The target is a DUF2007 domain-containing protein from Chloroflexota.

Target sequence: MVADKPDPLVKIAVARDEVEANVWKDALEQDGIKPYVKSLDPLTPLGVAPSLPASFELYVRSADEKRARWILGQDQPSG

Starting nanobody, numbered sequentially along the chain: QVQLVESGGGLVQAGDSLTLSCAASGRTFSNYAFGWFRQHPGKEREFVASISRDGRETYYADSVKGRFTISRDDVKNMVYLQMNSLKPEDTAVYYCAATPIIGPSYDKERYHYWGQGTQVTVSS

In silico complex, binder last:
């Protein structure tokens, strides 16, 4: 295991559907943060799985994590 | 993205009530929390009220607590600001704003979409 990415992707949110994921993606992009969305309906290793209708995982580069969480309101855990 | 249009502003007398409306179009209304902000002449926009995405949490500026009520109608895609016991100090342009965060927020920098505003003038 080698840390060959200086700025790894970090999961910051899980959206219930693609529309919610796109709403969050648009907000991050508007603030200059590049988001990455990963669909979770895949995947079983070895090709055996029920397809789950999805969750959509939202990632950002680790350098953007703090600001991205702030944009999505995740910096206030007591709320 | 979402487009926001405020309405319901006007000229009223101190002590009157007024309801502002904010019509939202575009992307799904239920994916946004909303806020009302106002701008007095020559000043920065200030927070008035906010409502969470699911409508269960609200936050108010101290200057309006007990007099103003924010609400949302997810069937009509409307956000409302009920303003009671209006004072001349409430005179401002009122803006509706939308944010993708789940909870309410007083911070104007979290709001990504803004309406054009509606003027409220309260005479003594």
């Amino acid at each position: 295991m080698v840390a060959d990415k200086p700025d790894p992707l970090v999961k910051i949110a899980v959206a219930r559907d693609e529309v919610e994921a796109n709403v969050w993606k648009d907000a991050l992009e508007q603030d200059g943060i590049k988001p990455y969305v990963k669909s979770l309906d895949p995947l079983t290793p070895l090709g055996v799985a029920p397809s789950l209708p999805a969750s959509f995982e939202l990632y950002v580069r680790s350098a953007d994590e703090k600001r991205a969480r702030w944009i999505l309101g995740q910096d206030q855990p007591s709320g | 993205q979402v487009q926001l249009v405020e309405s319901g502003g006007g000229l009223v007398q101190a002590g009157d009530s007024l309801t502002l409306s904010c019509a939202a179009s575009g992307r799904t209304f239920s994916n946004y929390a909303f806020g009302w902000f106002r701008q007095h002449p020559g000043k920065e926009r200030e927070f008035v009220a906010s409502i969470s995405r699911d409508g269960r949490e609200t936050y108010y500026a101290d200057s309006v607590k007990g007099r103003f009520t924010i609400s949302r109608d997810d069937v009509k895609n409307m956000v409302y600001l009920q303003m009671n016991s209006l004072k001349p100090e409430d005179t401002a342009v009122y803006y509706c704003a939308a944010t993708p965060i789940i909870g309410p927020s007083y911070d104007k920098e979290r709001y990504h979409y803004w309406g054009q505003g509606t003027q409220v003038t309260v005479s003594s």

All structures and effects described here come from computation, and none has been measured in the laboratory.

The first variant, R27Y+N31D+D107N, is predicted to be harmful. In the starting binder, R27 of CDR1 makes no consistent contact, nearby N31 rests against the target's V23, and D107 of CDR3 only grazes the target's W70. The variant cannot be placed reliably on the target, so its new contacts are unknown. A charged aspartate may be a poor neighbor for a nonpolar valine, but any of the swaps could be responsible. The starting design remains the incumbent, the best design so far and the basis for the next variant.

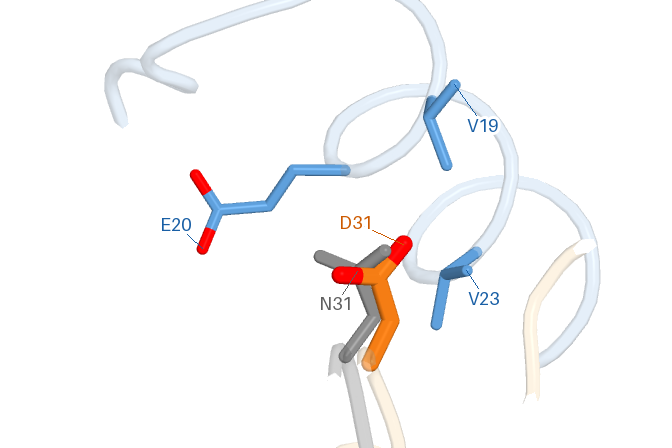
N31D beside target V19, E20 and V23, with the old side chain in gray, the new one in orange and the target's residues in blue. These views use one predicted model apiece and draw its polar contacts as dashes; the description keeps to bonds found in a majority of the models.

P100L, in CDR3, is predicted to destabilize the complex. The binder's proline lies against the target's helical A27 and hydrogen bonds through its backbone to the target's W24. With leucine, the binding geometry becomes uncertain. Leucine is nonpolar too, but it reaches farther and frees a backbone that proline restrains, so shape or loop conformation may be the difficulty. The incumbent stays.

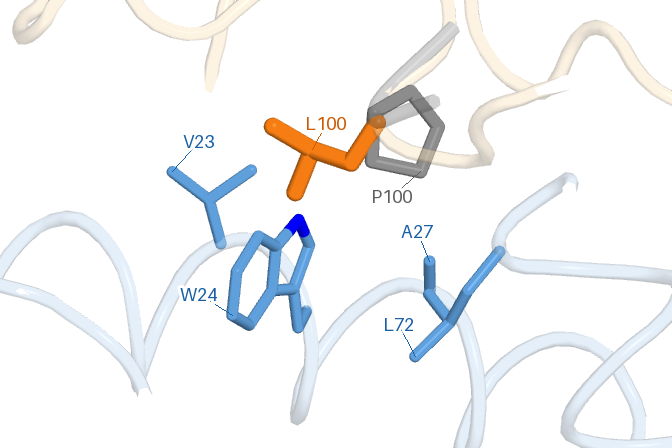
P100L, overlaid on the earlier design's pose, with target V23, W24, A27 and L72.

K108R is predicted to be harmless, though it brings no gain. The binder's K108, in CDR3, has no lasting contact with the target, and arginine preserves its positive charge, which may be why so little changes. The variant's placement is uncertain, however, and the swap is not kept.

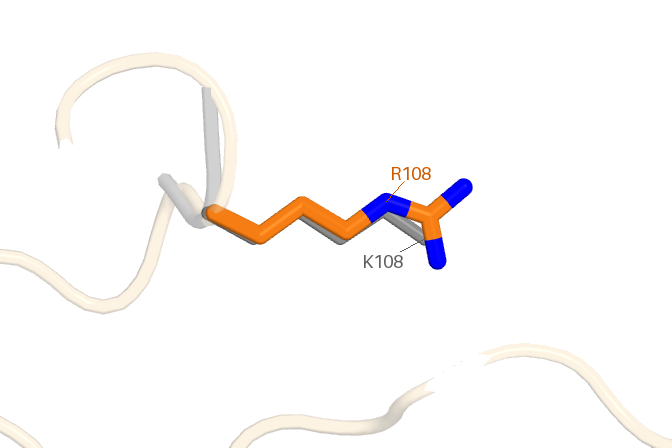
K108R, with no target residue close enough to be drawn.

For Y113F, the predicted effect is negative. The binder's Y113, at the end of CDR3, just brushes the target's D26 and Q30. Phenylalanine keeps the ring and removes the hydroxyl, and no dependable pose emerges. Such marginal contacts do not explain the loss. Tyrosine is retained.

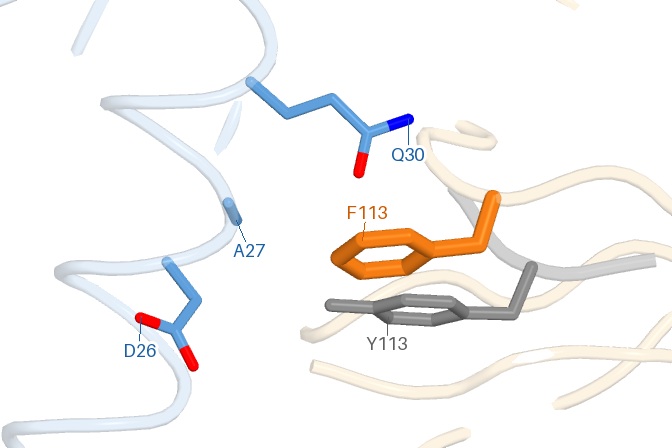
Y113F near target D26, A27 and Q30.

Y32R, in CDR1, is predicted to be harmful. The binder's tyrosine leans on the target's V23, whereas the arginine variant has no well-defined position on the target. A broad aromatic ring probably covers this nonpolar spot better than a flexible, charged chain that prefers water. The incumbent is unchanged.

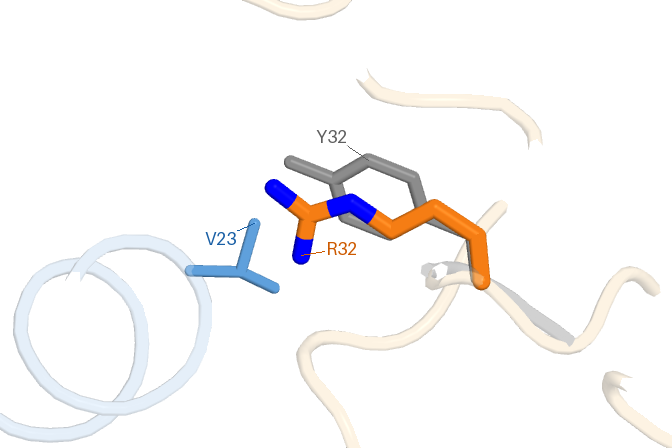
Y32R, overlaid on the earlier design's pose, with target V23.

I101Q, in CDR3, is predicted to stabilize the complex. The binder's isoleucine sits against the target's L72 and G73, where a helix gives way to a loop, and glutamine touches the same residues. The contacts therefore leave the gain unexplained. One possibility is that a partly exposed site suits a side chain that can pack with its stem while keeping a polar tip in water. This variant becomes the incumbent.

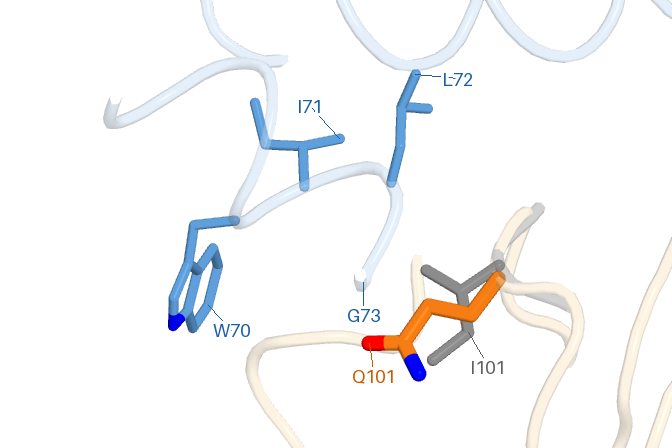
I101Q beside target W70, I71, L72 and G73.

The predicted effect of N31L+D54N+R110K is strongly negative. In the incumbent, N31 touches the target's E20 and V23, while D54 in CDR2 has no regular partner. The binder's R110, in CDR3, does much more: it hydrogen bonds to the backbone of the target's W70, lies against W70 and Q76, and forms a salt bridge with D75. The variant yields no trustworthy pose. Lysine keeps the charge but lacks arginine's flat guanidinium group, which can engage several partners at once. That makes R110K a reasonable suspect, although it is not tested alone. All these swaps are discarded.

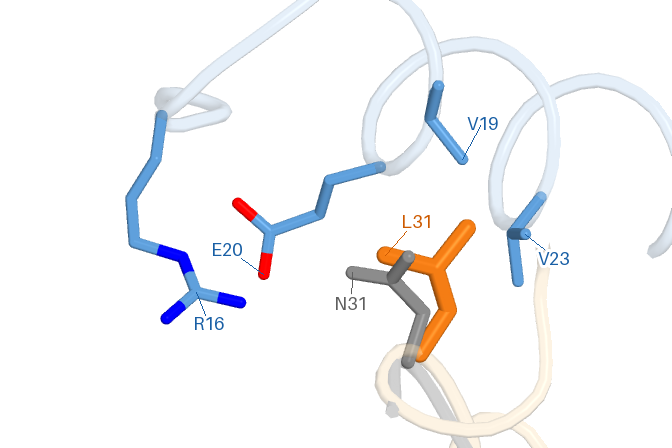
N31L, overlaid on the earlier design's pose, with target R16, V19, E20 and V23.

P100D+R110N is predicted to destabilize the complex severely. How this variant would sit is unresolved, but both swaps alter CDR3 residues that engage the target. Aspartate brings a charge to the spot beside the target's W24 and A27, where shedding water would probably be costly. Asparagine is short and neutral, so it cannot reproduce the arginine's salt bridge to the target's D75. Either could account for the loss, and the incumbent stands.

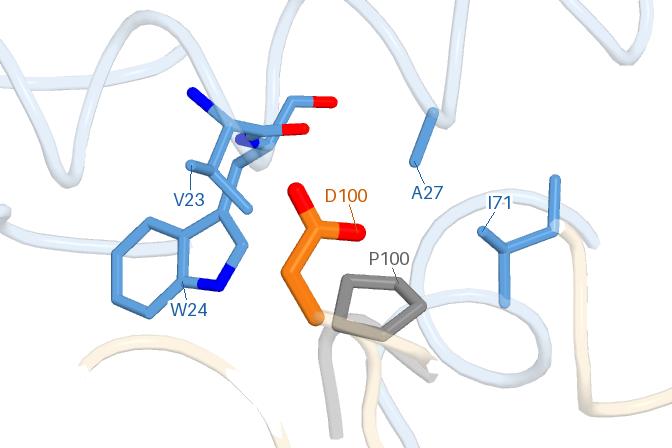
P100D, overlaid on the earlier design's pose, with target V23, W24, A27 and I71.

P100L+I102L is predicted to be very harmful. Leucine again replaces the proline that meets the target's W24 and A27, while the binder's I102 makes only glancing contact with the target's L72. No reliable arrangement is found. The result agrees with that of P100L alone, but the larger loss cannot simply be assigned to I102L, because the incumbent has also changed since then. Neither swap is kept.

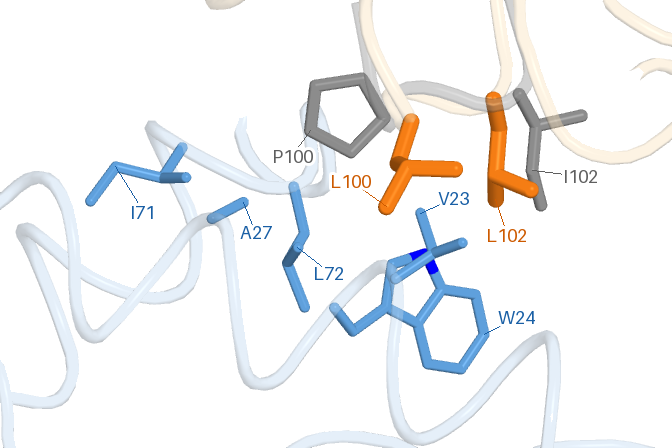
P100L+I102L, overlaid on the earlier design's pose, with target V23, W24, A27, I71 and L72.

For Q101T+Y106T+D107R, all in CDR3, the predicted effect is large and negative. The binder's Q101 rests on the target's L72 and G73, its Y106 has no stable contact, and its D107 skims the target's W70. The variant's contacts cannot be read with confidence. Threonine may be too short at position 101, or removing a ring and reversing a charge may reshape the loop. The incumbent carries on.

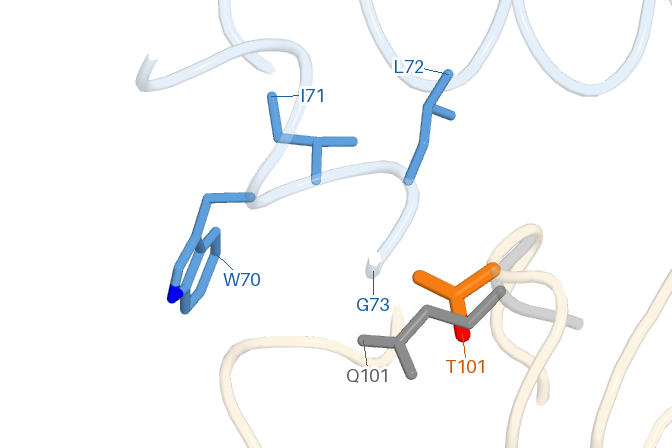
Q101T, overlaid on the earlier design's pose, with target W70, I71, L72 and G73.

N31D+E57Y is predicted to be strongly destabilizing. The binder's N31 lies beside the target's E20 and V23, whereas its E57, in CDR2, has no persistent contact. The variant has no convincing pose. Aspartate would put a negative charge near that of E20, and repulsion would fit the losses of both variants containing N31D, though neither isolates it. These swaps are dropped.

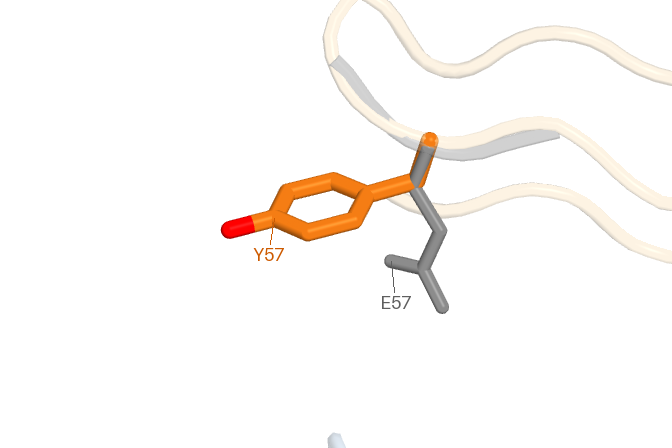
E57Y, overlaid on the earlier design's pose, with no target residue close enough to be drawn.

P100V+H112Q, both in CDR3, is predicted to be very helpful. The binder's proline packed against the target's A27, but valine nestles among V23, W24, A27, I71 and L72, spanning two target helices, although the backbone hydrogen bond to W24 is no longer seen. The binder's Q112 retains histidine's contact with the target's A27 and the backbone hydrogen bond to Q30. It gives up a hydrogen bond to the A27 backbone and the packing on Q30. Elsewhere, the binder's N31 loses touch with the target's E20.

A compact, branched valine plausibly fits this hydrophobic patch in a way that the longer leucine and charged aspartate do not. Still, the gain belongs to the pair of swaps, and both pass into the new incumbent.

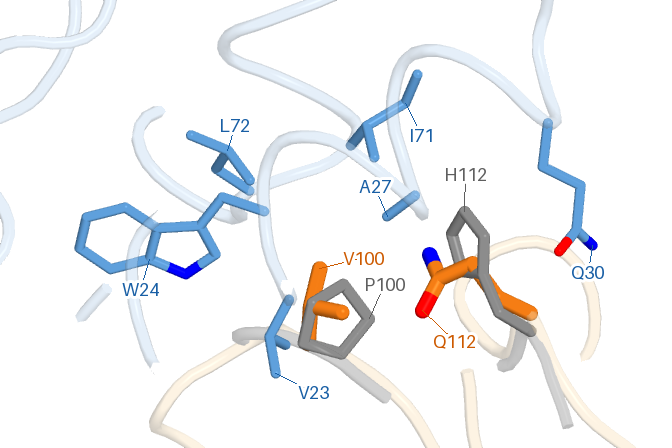
P100V+H112Q with target V23, W24, A27, Q30, I71 and L72.

R53Y, in CDR2, is predicted to destabilize the complex greatly. The binder's arginine forms a salt bridge with the target's E20, and the tyrosine variant cannot be positioned with any certainty. A neutral ring cannot replace that charge pairing, so this single swap suggests that the bridge is an important anchor. Arginine stays.

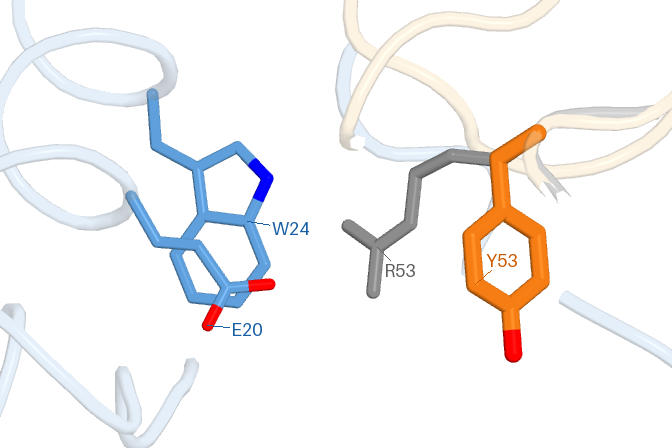
R53Y, overlaid on the earlier design's pose, with target E20 and W24.

The predicted effect of N31L+R110K is sharply negative. The binder's L31 extends asparagine's contact with the target's V23 to V19 and E20 as well. Its K110 still lies against the target's W70 and hydrogen bonds to that residue's backbone, but the salt bridge to D75 disappears. The binder's V100 also loses contact with the target's I71. The missing bridge is a likely cause, suggesting that positive charge needs the right reach and geometry, though a contribution from leucine cannot be excluded. The incumbent is retained.

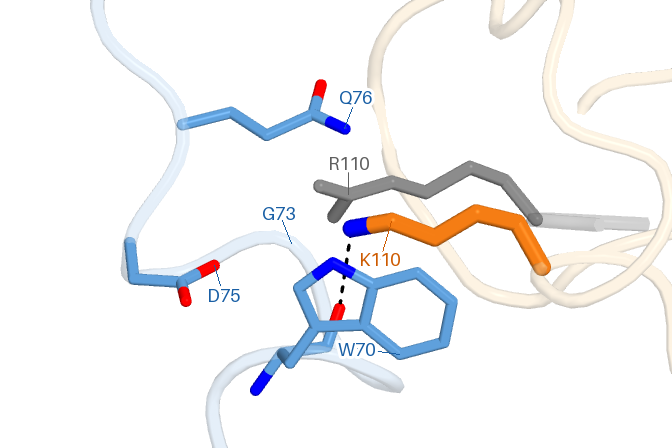
R110K beside target W70, G73, D75 and Q76.

N31Y is predicted to be harmless, leaving the design about level with the incumbent. Where the binder's asparagine touched the target's V23, tyrosine spreads across R16, D17, V19, E20 and V23 and hydrogen bonds to D17. A wider footprint need not improve a design, perhaps because covering charged residues costs about as much as the new contacts return. The swap is not carried into the incumbent.

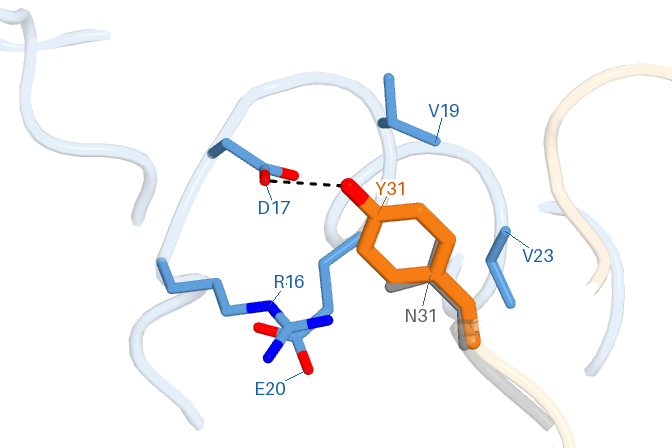
N31Y with target R16, D17, V19, E20 and V23.

N31Y+I102Y+Y113V is predicted to stabilize the complex. The binder's Y31 again hydrogen bonds to the target's D17 and lies along D17, V19, E20 and V23. Binder position 102 has no consistent contact before or after, and V113 gives up tyrosine's faint contacts with the target's D26, A27 and Q30. The binder also loses a backbone hydrogen bond from Q1 to the target's D26, and the contact of E109 with the target's W70. Since N31Y alone was neutral, the CDR3 swaps appear to contribute, perhaps through loop shape, but the contacts do not show how. This variant becomes the incumbent.

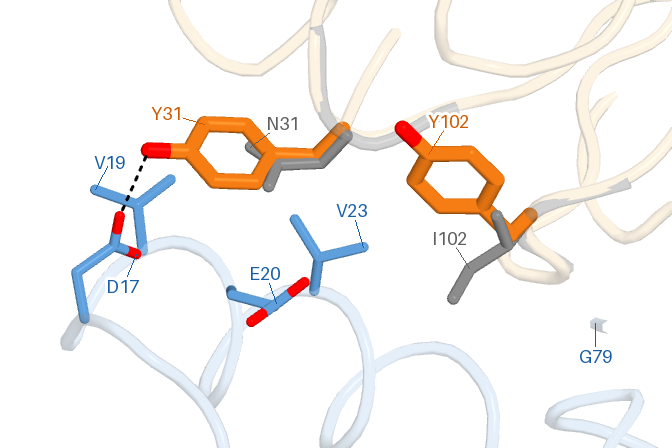
N31Y+I102Y with target D17, V19, E20, V23 and G79.

The best design overall carries N31Y+P100V+I101Q+I102Y+H112Q+Y113V. It is predicted to be far better than the start, and its interface is modelled with confidence.

Final sequence: QVQLVESGGGLVQAGDSLTLSCAASGRTFSYYAFGWFRQHPGKEREFVASISRDGRETYYADSVKGRFTISRDDVKNMVYLQMNSLKPEDTAVYYCAATVQYGPSYDKERYQVWGQGTQVTVSS

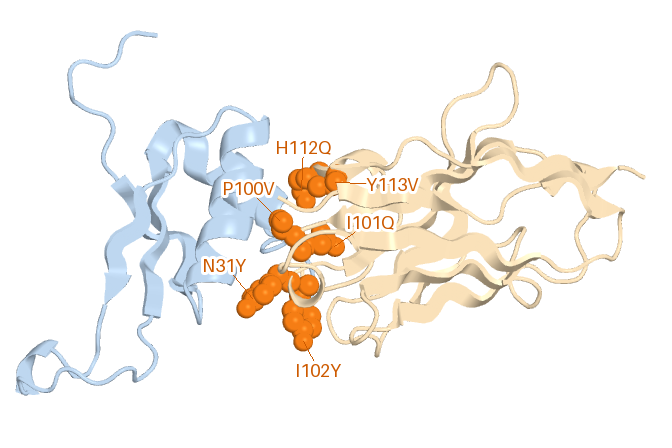
The whole final complex, with the target in pale blue, the binder in pale orange and the side chains that differ from the start as orange spheres.

For this target, the predictions favor a nonpolar center flanked by salt bridges. A compact hydrophobic residue at binder position 100, here valine accompanied by Q112, fills the target patch formed by V23, W24, A27, I71 and L72. The binder's Q112 meets the target's A27 and Q30, and glutamine is preferred to isoleucine at position 101, beside the target's G73. Arginine is favored at binder position 53, paired with the target's E20 despite the like charge of nearby R16, and at position 110, engaging the target's W70, D75 and Q76. In CDR1, T28, Y31 and Y32 cover the target's V23, with Y31 also reaching D17, though it brings a predicted gain only in combination.

The predictions argue against leucine at binder position 100, arginine at 32, phenylalanine at 113 and tyrosine at 53. With less certainty, because these swaps occur only in combinations, they also disfavor aspartate at 31 or 100 and lysine or asparagine at 110. Extra contact at the rim is not expected to make up for a lost salt bridge.